The target is rubrerythrin from Peptococcus, possibly a single domain of the protein.

Target sequence: MLQDFEQVLCRGLVDELKSAEAFIAMAQEISAFDIKIRFISYAQEELSHANFLAGMLGRQVPDFNCRAIHRPPDFSEGIMAFMVTYLAEEEAAVFYYETLLHMVDSEAEKLILKRIRDEEAAHYEDILEIVQSHADELMEADHA

Starting nanobody (VHH), numbered sequentially along the chain: EVQLVESGGGLVQAGGSLRLSCVASGITYFDLAKAWYRQPPGNERDWVATILRGPPFYADSVKGRFTVSRDNAKNTLYLQMNSLEPEDTATYYCWDVLSRIWGQGTLVTVSS

Predicted structure:
Amino acid sequence: MLQDFEQVLCRGLVDELKSAEAFIAMAQEISAFDIKIRFISYAQEELSHANFLAGMLGRQVPDFNCRAIHRPPDFSEGIMAFMVTYLAEEEAAVFYYETLLHMVDSEAEKLILKRIRDEEAAHYEDILEIVQSHADELMEADHA
Amino acid sequence: EVQLVESGGGLVQAGGSLRLSCVASGITYFDLAKAWYRQPPGNERDWVATILRGPPFYADSVKGRFTVSRDNAKNTLYLQMNSLEPEDTATYYCWDVLSRIWGQGTLVTVSS
Repeated sequence: MLQDFEQVLCRGLVDELKSAEAFIAMAQEISAFDIKIRFISYAQEELSHANFLAGMLGRQVPDFNCRAIHRPPDFSEGIMAFMVTYLAEEEAAVFYYETLLHMVDSEAEKLILKRIRDEEAAHYEDILEIVQSHADELMEADHA
Repeated sequence: EVQLVESGGGLVQAGGSLRLSCVASGITYFDLAKAWYRQPPGNERDWVATILRGPPFYADSVKGRFTVSRDNAKNTLYLQMNSLEPEDTATYYCWDVLSRIWGQGTLVTVSS
């Protein structure tokens, strides 16, 4: 039965599209050019992940529909607060792909899923560094 | 809202057995993908097993010793651990793949 695997793939596809939207939105808000370029690159990676998952899902269910209620990124508490919350989403993506790669038989698919997992881990580490650097800057400003 | 609560951890001698439970609440479709992970002291979380409606998957290090199962009527996931080794010492977590929710963990200590 394909229902479990379909739902796992579908959840991932929806989350990757939301992640691409989040990186685009963060890139629009951030003035630091080097960070903006990195987030644009991460949005491209998330779309590539979505495309791969969509391909896997389409082979299982040709007429699939993974629609979800659209909720745009919410920066009302500030972009740093959003980034802190978003760390949990990146960490969840790492474990999602770790779990998923054990559910496929194809060695080619396993290699791609391992690469995607590693890309999500890199996103986590980079966002964590940005959040920590912002906190450090605030502490330095208080002493100045 | 999904919540997962692990239990059944404790101190056990090498070669012994232990059964962990993970009780789920707020899940509409409990019988979908669930996983066990473990975090040894001072290390990262490692994948242990995944259960679907089909046959489960196991990490090589636990294959033949651990068995994952579930009782859909009780919304409970189980991990039966046999022939325990000191290297199995870790906090064990259940993970709901679809909601991406972790339990709080249960500590298993295997003494030599």

All structures and effects on binding described here are predictions from evaluating modelled interfaces, and none is a measurement.

## Mutant 1: L52Y

The starting design is the first incumbent, meaning the best design so far. The edit L52Y changes a CDR2 leucine that rests against target M103.

The mutant ranks far worse and is discarded. It cannot be placed reliably on the target, so the tyrosine has no contacts to interpret. A rigid aromatic ring may fit poorly in the space beside target M103.

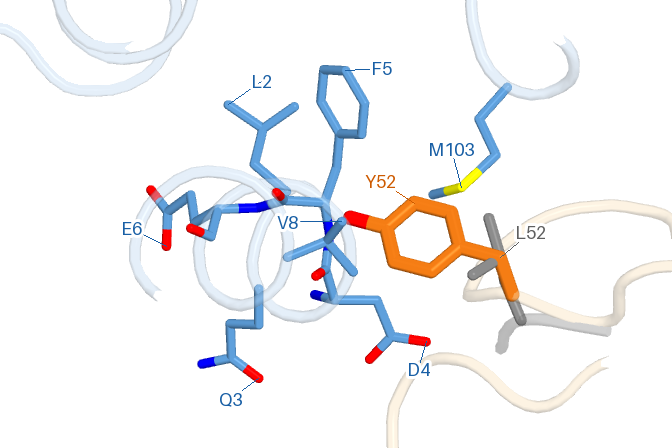
L52Y near target D4, F5 and M103, with the mutant overlaid on the incumbent's pose, the old side chain in gray, the new one in orange and target residues in blue. Only one of the repeated predictions is pictured each time, with dashes for its possible hydrogen bonds; only those that persist from model to model count as bonds in the text.

## Mutant 2: D31E

D31E lengthens an acidic CDR1 side chain by one methylene. The original aspartate only grazes target D4.

This mutant ranks far worse, and the starting design stays. No dependable binding pose emerges. The contacts do not explain so large an effect from a conservative edit at the edge of the interface.

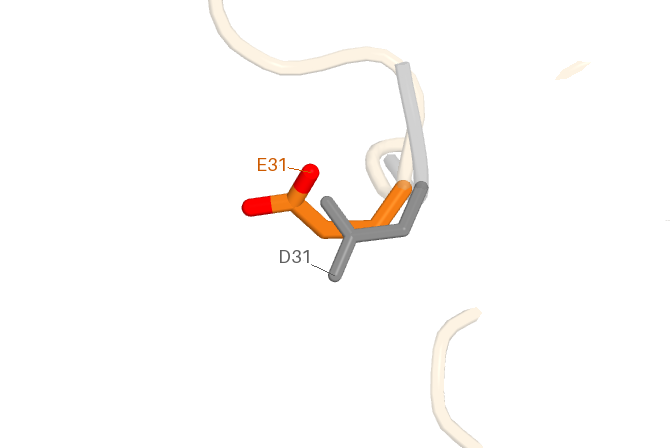
D31E overlaid on the incumbent's pose, with no target residue near enough to be drawn.

## Mutant 3: L52R, V97I, L98Y

L52R replaces the leucine beside target M103. In CDR3, V97I enlarges a valine that touches target V8 and Y96, and L98Y replaces a leucine that lies against target Q7 and V8 and makes a backbone hydrogen bond to target R11.

The combination ranks far better and becomes the incumbent, with all three edits carried forward.

Binder R52 hydrogen-bonds to the backbone of target M103, and I97 extends its contacts to target T99 and L100. Binder Y98 lies against target Q7 and R11 and keeps the backbone bond. Elsewhere, binder W95 gains packing and a hydrogen bond with target T99, and A33 meets target M103, while T50 loses its packing with both. Arginine's flexible chain and polar tip plausibly suit an exposed backbone site, but no single edit can be credited.

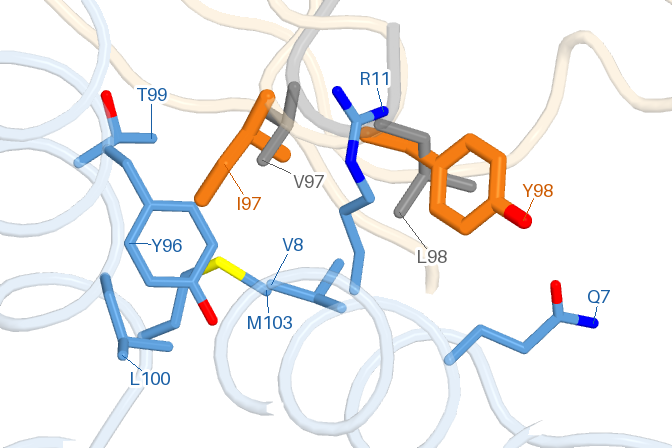
V97I and L98Y with target Q7, V8, R11, Y96, T99, L100 and M103.

## Mutant 4: D31G, I97L, Y98W

D31G removes the side chain that skirts target D4. I97L rearranges the one contacting target V8, Y96, T99 and L100, and Y98W enlarges the ring beside target Q7 and R11.

The result ranks worse, so none of these edits is kept. Binder G31 remains marginal, W98 reproduces the tyrosine's contacts, and T50 regains target M103. Binder L97 keeps target V8 and T99 but loses Y96 and L100. Leucine branches farther from the backbone and may fit this spot less well, although the other edits could contribute.

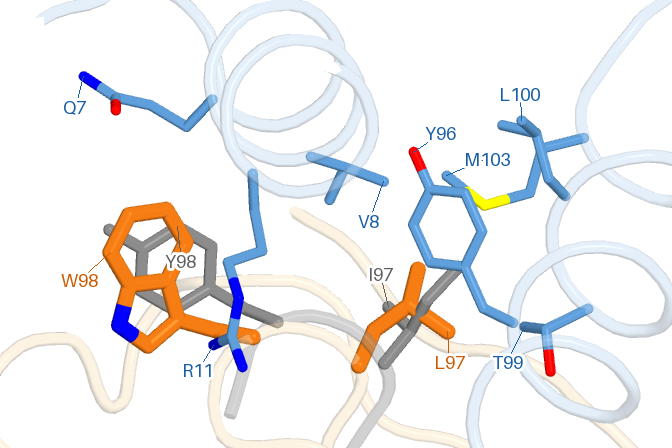
I97L and Y98W with target Q7, V8, R11, Y96, T99, L100 and M103.

## Mutant 5: D31G, L32Y, R100V

D31G, at the margin near target D4, is paired with L32Y, whose leucine leans on that same aspartate. R100V replaces a CDR3 arginine that forms a salt bridge with target D15 and lies against target R11, A92 and Y96, despite sharing the charge of R11.

Against the incumbent, the mutant ranks far worse and is dropped. Binder Y32 touches target D4 and Q7, and Y29 gains a hydrogen bond to target D4 as A33 loses one. Binder V100 reaches only target R11 and A92. Losing the salt bridge and the contact with target Y96 is a likely cost, though its share is not isolated.

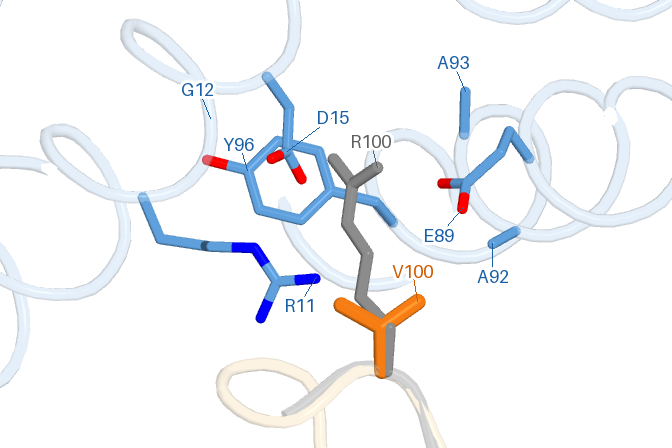
R100V with nearby target residues, including R11, D15, A92 and Y96.

## Mutant 6: Y98I

Y98I puts a branched aliphatic residue in place of the tyrosine lying along target Q7 and R11.

The ranking is about the same, and the incumbent keeps Y98. The isoleucine contacts target Q7 and V8 and preserves the backbone hydrogen bond to target R11, while binder W95 loses some packing with target T99. The aromatic ring appears dispensable, perhaps because the hydrogen bond does not depend on it.

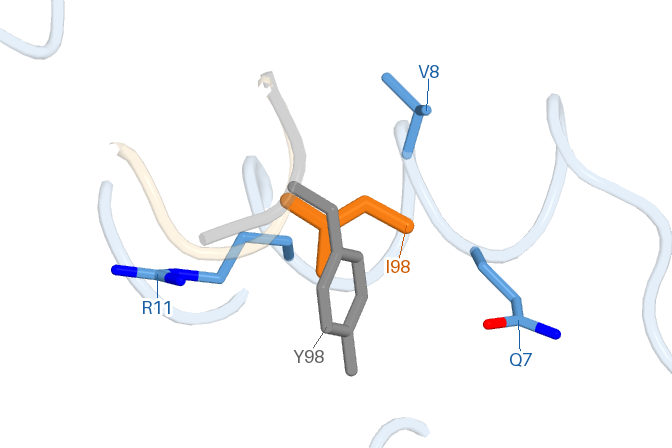
Y98I with target Q7, V8 and R11.

## Mutant 7: W95N

W95N changes a CDR3 tryptophan that covers target A92, F95 and T99 and hydrogen-bonds to T99.

With asparagine here, the design ranks worse, and W95 is retained. Binder N95 makes only a glancing contact with target T99. Although it can form hydrogen bonds, it is probably too small and polar to replace an indole on this largely hydrophobic helix face.

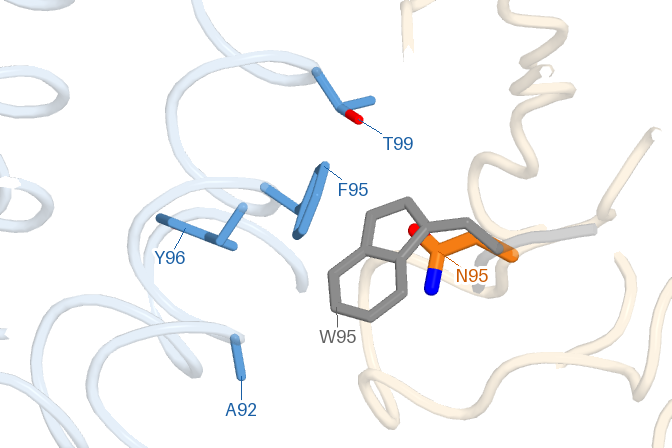
W95N with target A92, F95, Y96 and T99.

## Mutant 8: D31R, A33H, W95T

D31R reverses the charge at the fringe near target D4. A33H enlarges a CDR1 alanine that touches target M103 and bonds to target D4 through its backbone. W95T replaces the tryptophan over target A92, F95 and T99.

Together they rank worse and are set aside. Binder R31 forms a salt bridge with target D4 and a hydrogen bond with target Q7. Binder H33 adds a hydrogen bond to target D4 and touches target F5 and V8, while T50 and R52 gain packing around target M103. Binder T95, however, has no persistent contact. In line with W95N, losing the indole probably outweighs the additions.

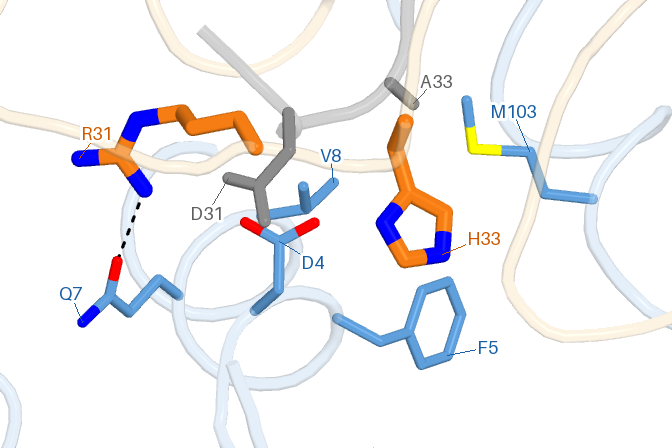
A33H and D31R with target D4, F5, Q7, V8 and M103.

## Mutant 9: A35Q, T50Q

A35Q and T50Q introduce glutamines at two small binder residues. A35 just reaches target T99, and T50 brushes target T99, H102 and M103.

The pair ranks far worse, leaving the incumbent unchanged. The complex has no trustworthy modelled arrangement. Light contact need not mean spare room, and one or both longer polar side chains may crowd the target helix.

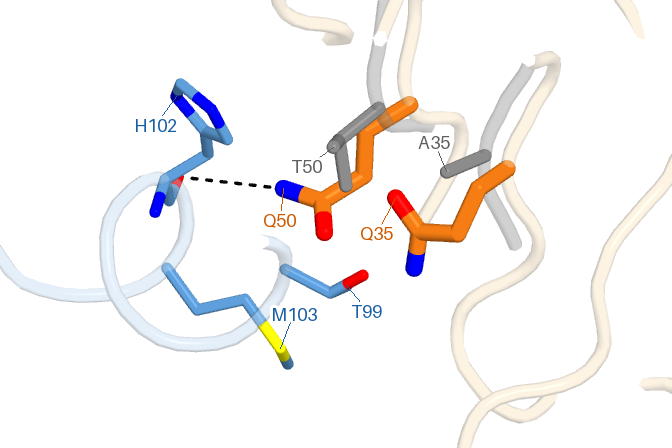
T50Q and A35Q with target T99, H102 and M103.

## Mutant 10: R52K, S99R, R100P

R52K alters the arginine bonded to the backbone of target M103. S99R replaces a serine in faint contact with target R11, and R100P replaces the salt-bridge partner of target D15.

This set ranks far worse and is not carried forward. Binder K52 loses the hydrogen bond, R99 finds no lasting partner, and P100 touches only target A92. Binder W95 also loses target T99, and I97 loses target L100. An arginine one position earlier does not recover the salt bridge, and proline may distort CDR3, but the effects cannot be separated.

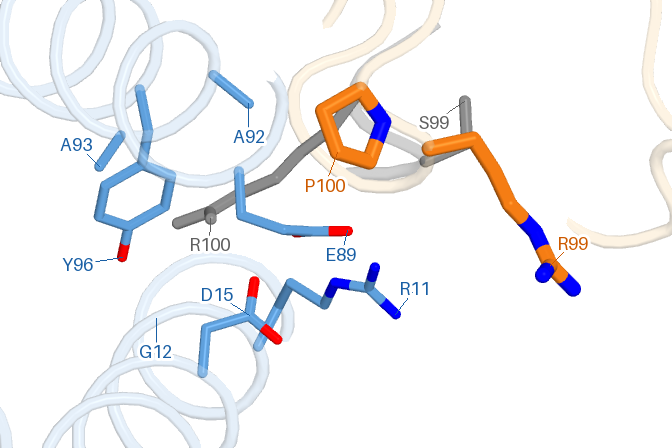
R100P and S99R with nearby target residues, including R11, D15, A92 and Y96.

## Mutant 11: I97V

I97V restores the starting valine where isoleucine contacts target V8, Y96, T99 and L100.

The reversion ranks better and becomes the incumbent, which now differs from the start by L52R and L98Y.

Binder V97 keeps target Y96 and T99 but loses V8 and L100 in this model. Binder T50 regains target M103, and A33 loses its backbone bond to target D4. The contacts do not readily explain the gain, though a smaller side chain may let the surfaces settle together. The result suggests that mutant 3 owed its advance to its other edits.

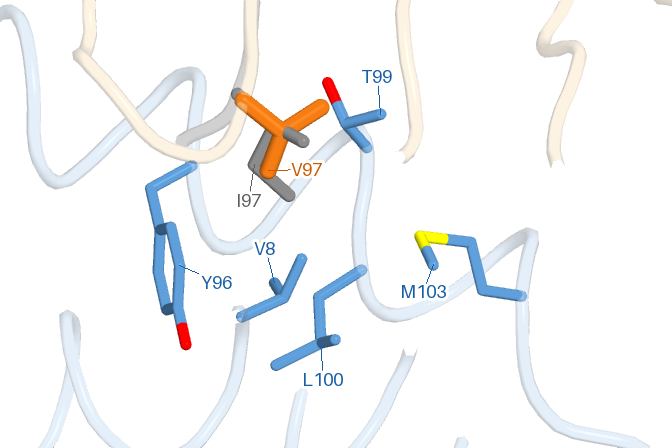
I97V with target V8, Y96, T99, L100 and M103.

## Mutant 12: R53N, P55G

Both edits fall in CDR2. R53N replaces an arginine that, in the incumbent, rests against target D4 without a salt bridge. P55G replaces a proline with no consistent target contact.

The mutant ranks better, and both edits pass into the new incumbent. Binder N53 stays against target D4 and adds a backbone hydrogen bond to it, while R52 gains packing with target F5 and M103. Binder G55 still makes no regular contact. Glycine's flexibility may help the loop seat itself, but asparagine could equally be responsible.

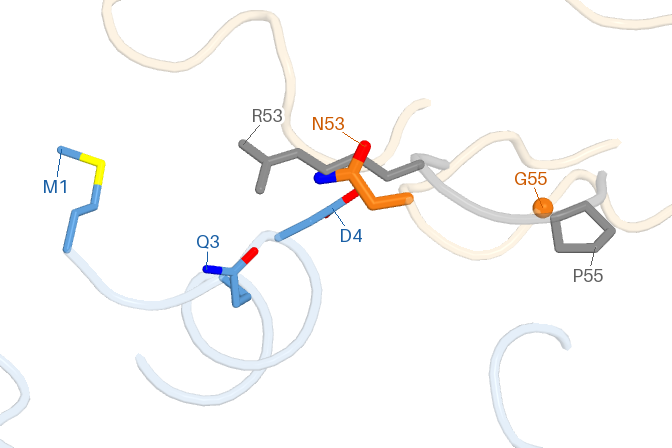
R53N and P55G with target M1, Q3 and D4.

## Mutant 13: W95R

W95R substitutes a long cationic side chain for the tryptophan that lies over target A92, F95 and T99.

The edit ranks far worse and is rejected. Modelling yields no credible pose. Arginine offers size and hydrogen-bond donors, but it would probably bury a charge on a mostly nonpolar patch. With the asparagine and threonine results, this points to a need for a broad hydrophobic surface.

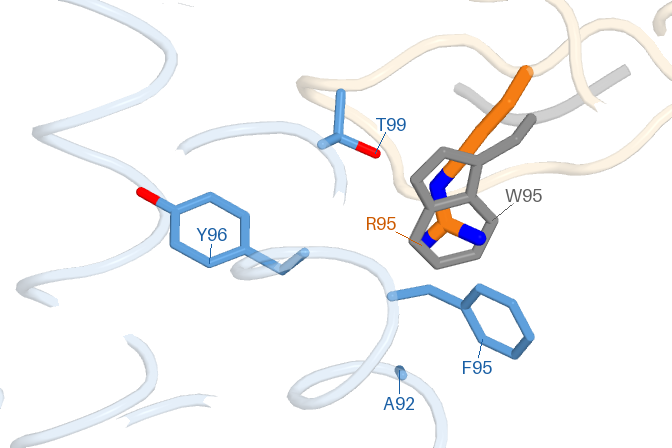
W95R with target A92, F95, Y96 and T99.

## Mutant 14: V97M, Y98Q, R100M

V97M lengthens the valine, which in the incumbent touches target V8, Y96 and T99. Y98Q replaces the ring against target Q7 and R11, and R100M replaces the arginine paired with target D15.

These edits rank worse, and the incumbent stands. Binder M97 additionally reaches target L100 and M103, whereas Q98 keeps only the backbone bond to target R11. Binder M100 lies against target R11, A92 and Y96 but cannot form a salt bridge. The wider reach at 97 apparently fails to offset the losses at 98 and 100, and may itself be unhelpful.

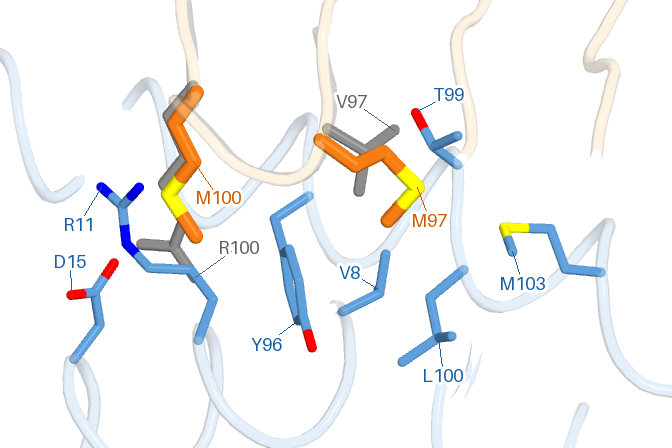
R100M and V97M with nearby target residues, including V8, D15, Y96, L100 and M103.

## Mutant 15: R52W, N53Y, Y98H

R52W replaces the arginine engaging target F5 and M103, and N53Y the asparagine at target D4. Y98H changes the ring beside target Q7 and R11.

The mutant ranks far worse than the incumbent and is discarded. Its position on the target is too uncertain to assign contacts. The outcome resembles that of L52Y and fits a poor tolerance for aromatic rings at 52, although either accompanying edit may contribute.

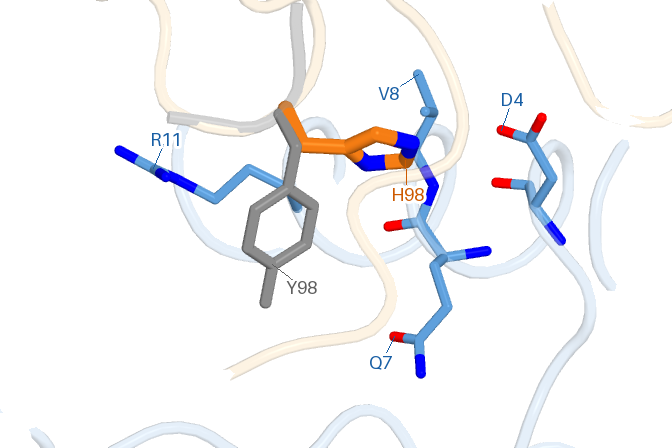
Y98H with target D4, Q7, V8 and R11, the mutant overlaid on the incumbent's pose.

## Mutant 16: L32Y, R100V

L32Y and R100V recur, this time without D31G. Binder L32 touches target D4 and Q7, and R100 contacts target A92 and Y96 and pairs with target D15.

Once more the ranking is far worse, and neither edit is kept. Binder Y32 has the same partners as the leucine, while V100 contacts only target R11 and A92. D31G is therefore not needed for the decline. The contacts implicate the loss of R100, though a cost from the tyrosine is not excluded.

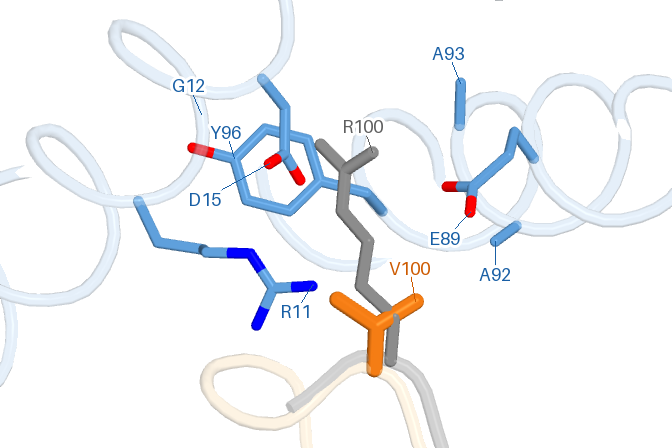
R100V with surrounding target residues, including R11, D15, A92 and Y96.

## Mutant 17: R52L, N53R

R52L and N53R restore two starting CDR2 residues. Binder R52 contacts target F5 and bonds to the backbone of target M103, and N53 makes a backbone bond to target D4.

The double reversion ranks worse, so R52 and N53 remain. The nanobody adopts a different pose, with L52 against target L87 and A88 and R53 grazing target E91 and Y124. The shift suggests that the incumbent's CDR2 pair helps fix the binder's orientation, without showing which residue matters more.

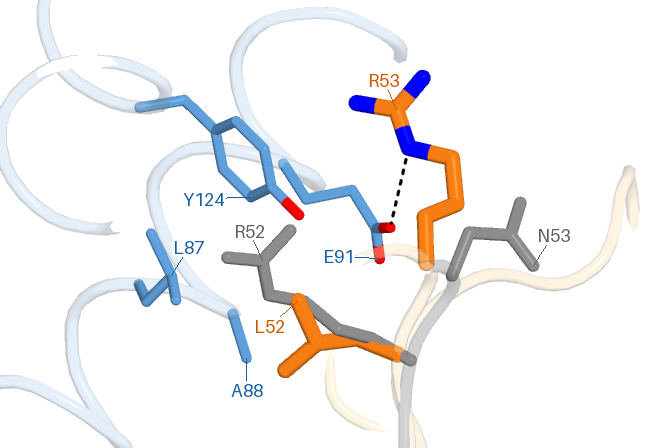
R52L and N53R with target L87, A88, E91 and Y124, the incumbent overlaid on the mutant's pose.

## Mutant 18: Y98F

Y98F removes the hydroxyl from the tyrosine that lies against target Q7 and R11.

The two designs rank about equally, and Y98 stays. Phenylalanine preserves both contacts and the backbone hydrogen bond to target R11, so the hydroxyl seems to add little.

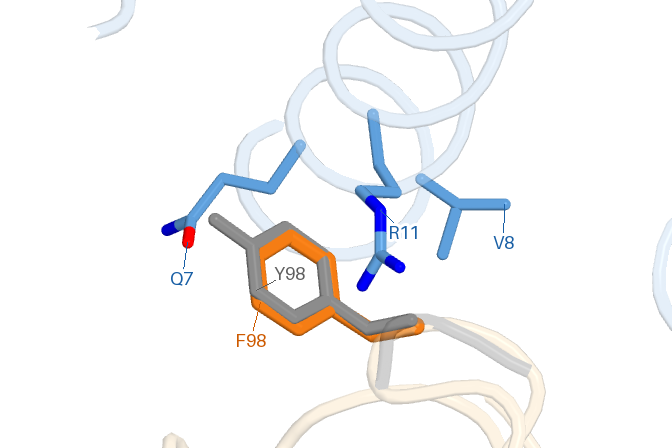
Y98F with target Q7, V8 and R11.

## Final design and target preferences

The best design overall is mutant 12, which carries L52R, R53N, P55G and L98Y. It ranks far better than the start, and its interface is predicted with confidence.

Final sequence: EVQLVESGGGLVQAGGSLRLSCVASGITYFDLAKAWYRQPPGNERDWVATIRNGGPFYADSVKGRFTVSRDNAKNTLYLQMNSLEPEDTATYYCWDVYSRIWGQGTLVTVSS

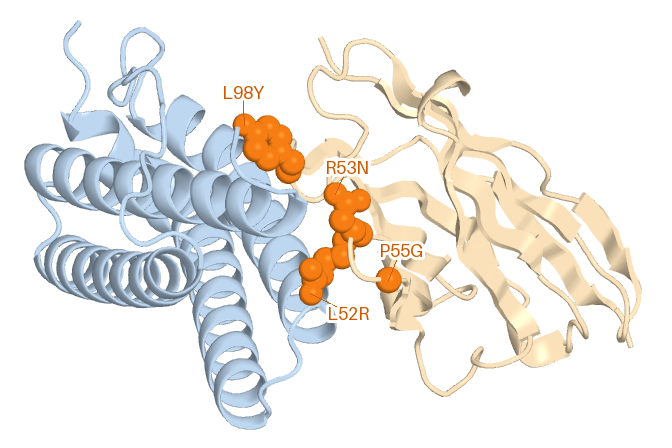
The whole final complex, with the target in pale blue, the binder in pale orange and side chains that differ from the start as orange spheres.

The predictions favor a binder that covers a largely hydrophobic helical surface and makes polar contacts at its edges. At the center, they favor tryptophan at binder 95 over target A92, F95 and T99, and a compact valine at 97 against target V8, Y96 and T99. Unedited framework residues complete this surface, with binder Y37, R45 and W102 on target F95 and W47 on target H102.

At one edge, they favor arginine at binder 100, pairing with target D15 and lying against target Y96. At the other, they favor arginine at 52, reaching the backbone of target M103, alongside N53 and G55. Target D4 takes backbone hydrogen bonds from binder A33 and N53 and a salt bridge from framework R70. Binder 98 bonds to target R11 through its backbone and accepts tyrosine, phenylalanine or isoleucine about equally.

The predictions disfavor small polar or charged residues at binder 95, tyrosine at 52 and, for unclear reasons, glutamate at 31. On evidence from combined edits only, they also disfavor replacing R100, tryptophan at 52 and glutamines at 35 and 50. Extra contacts alone are a poor guide, since mutants that add them while giving up W95 or R100 rank worse.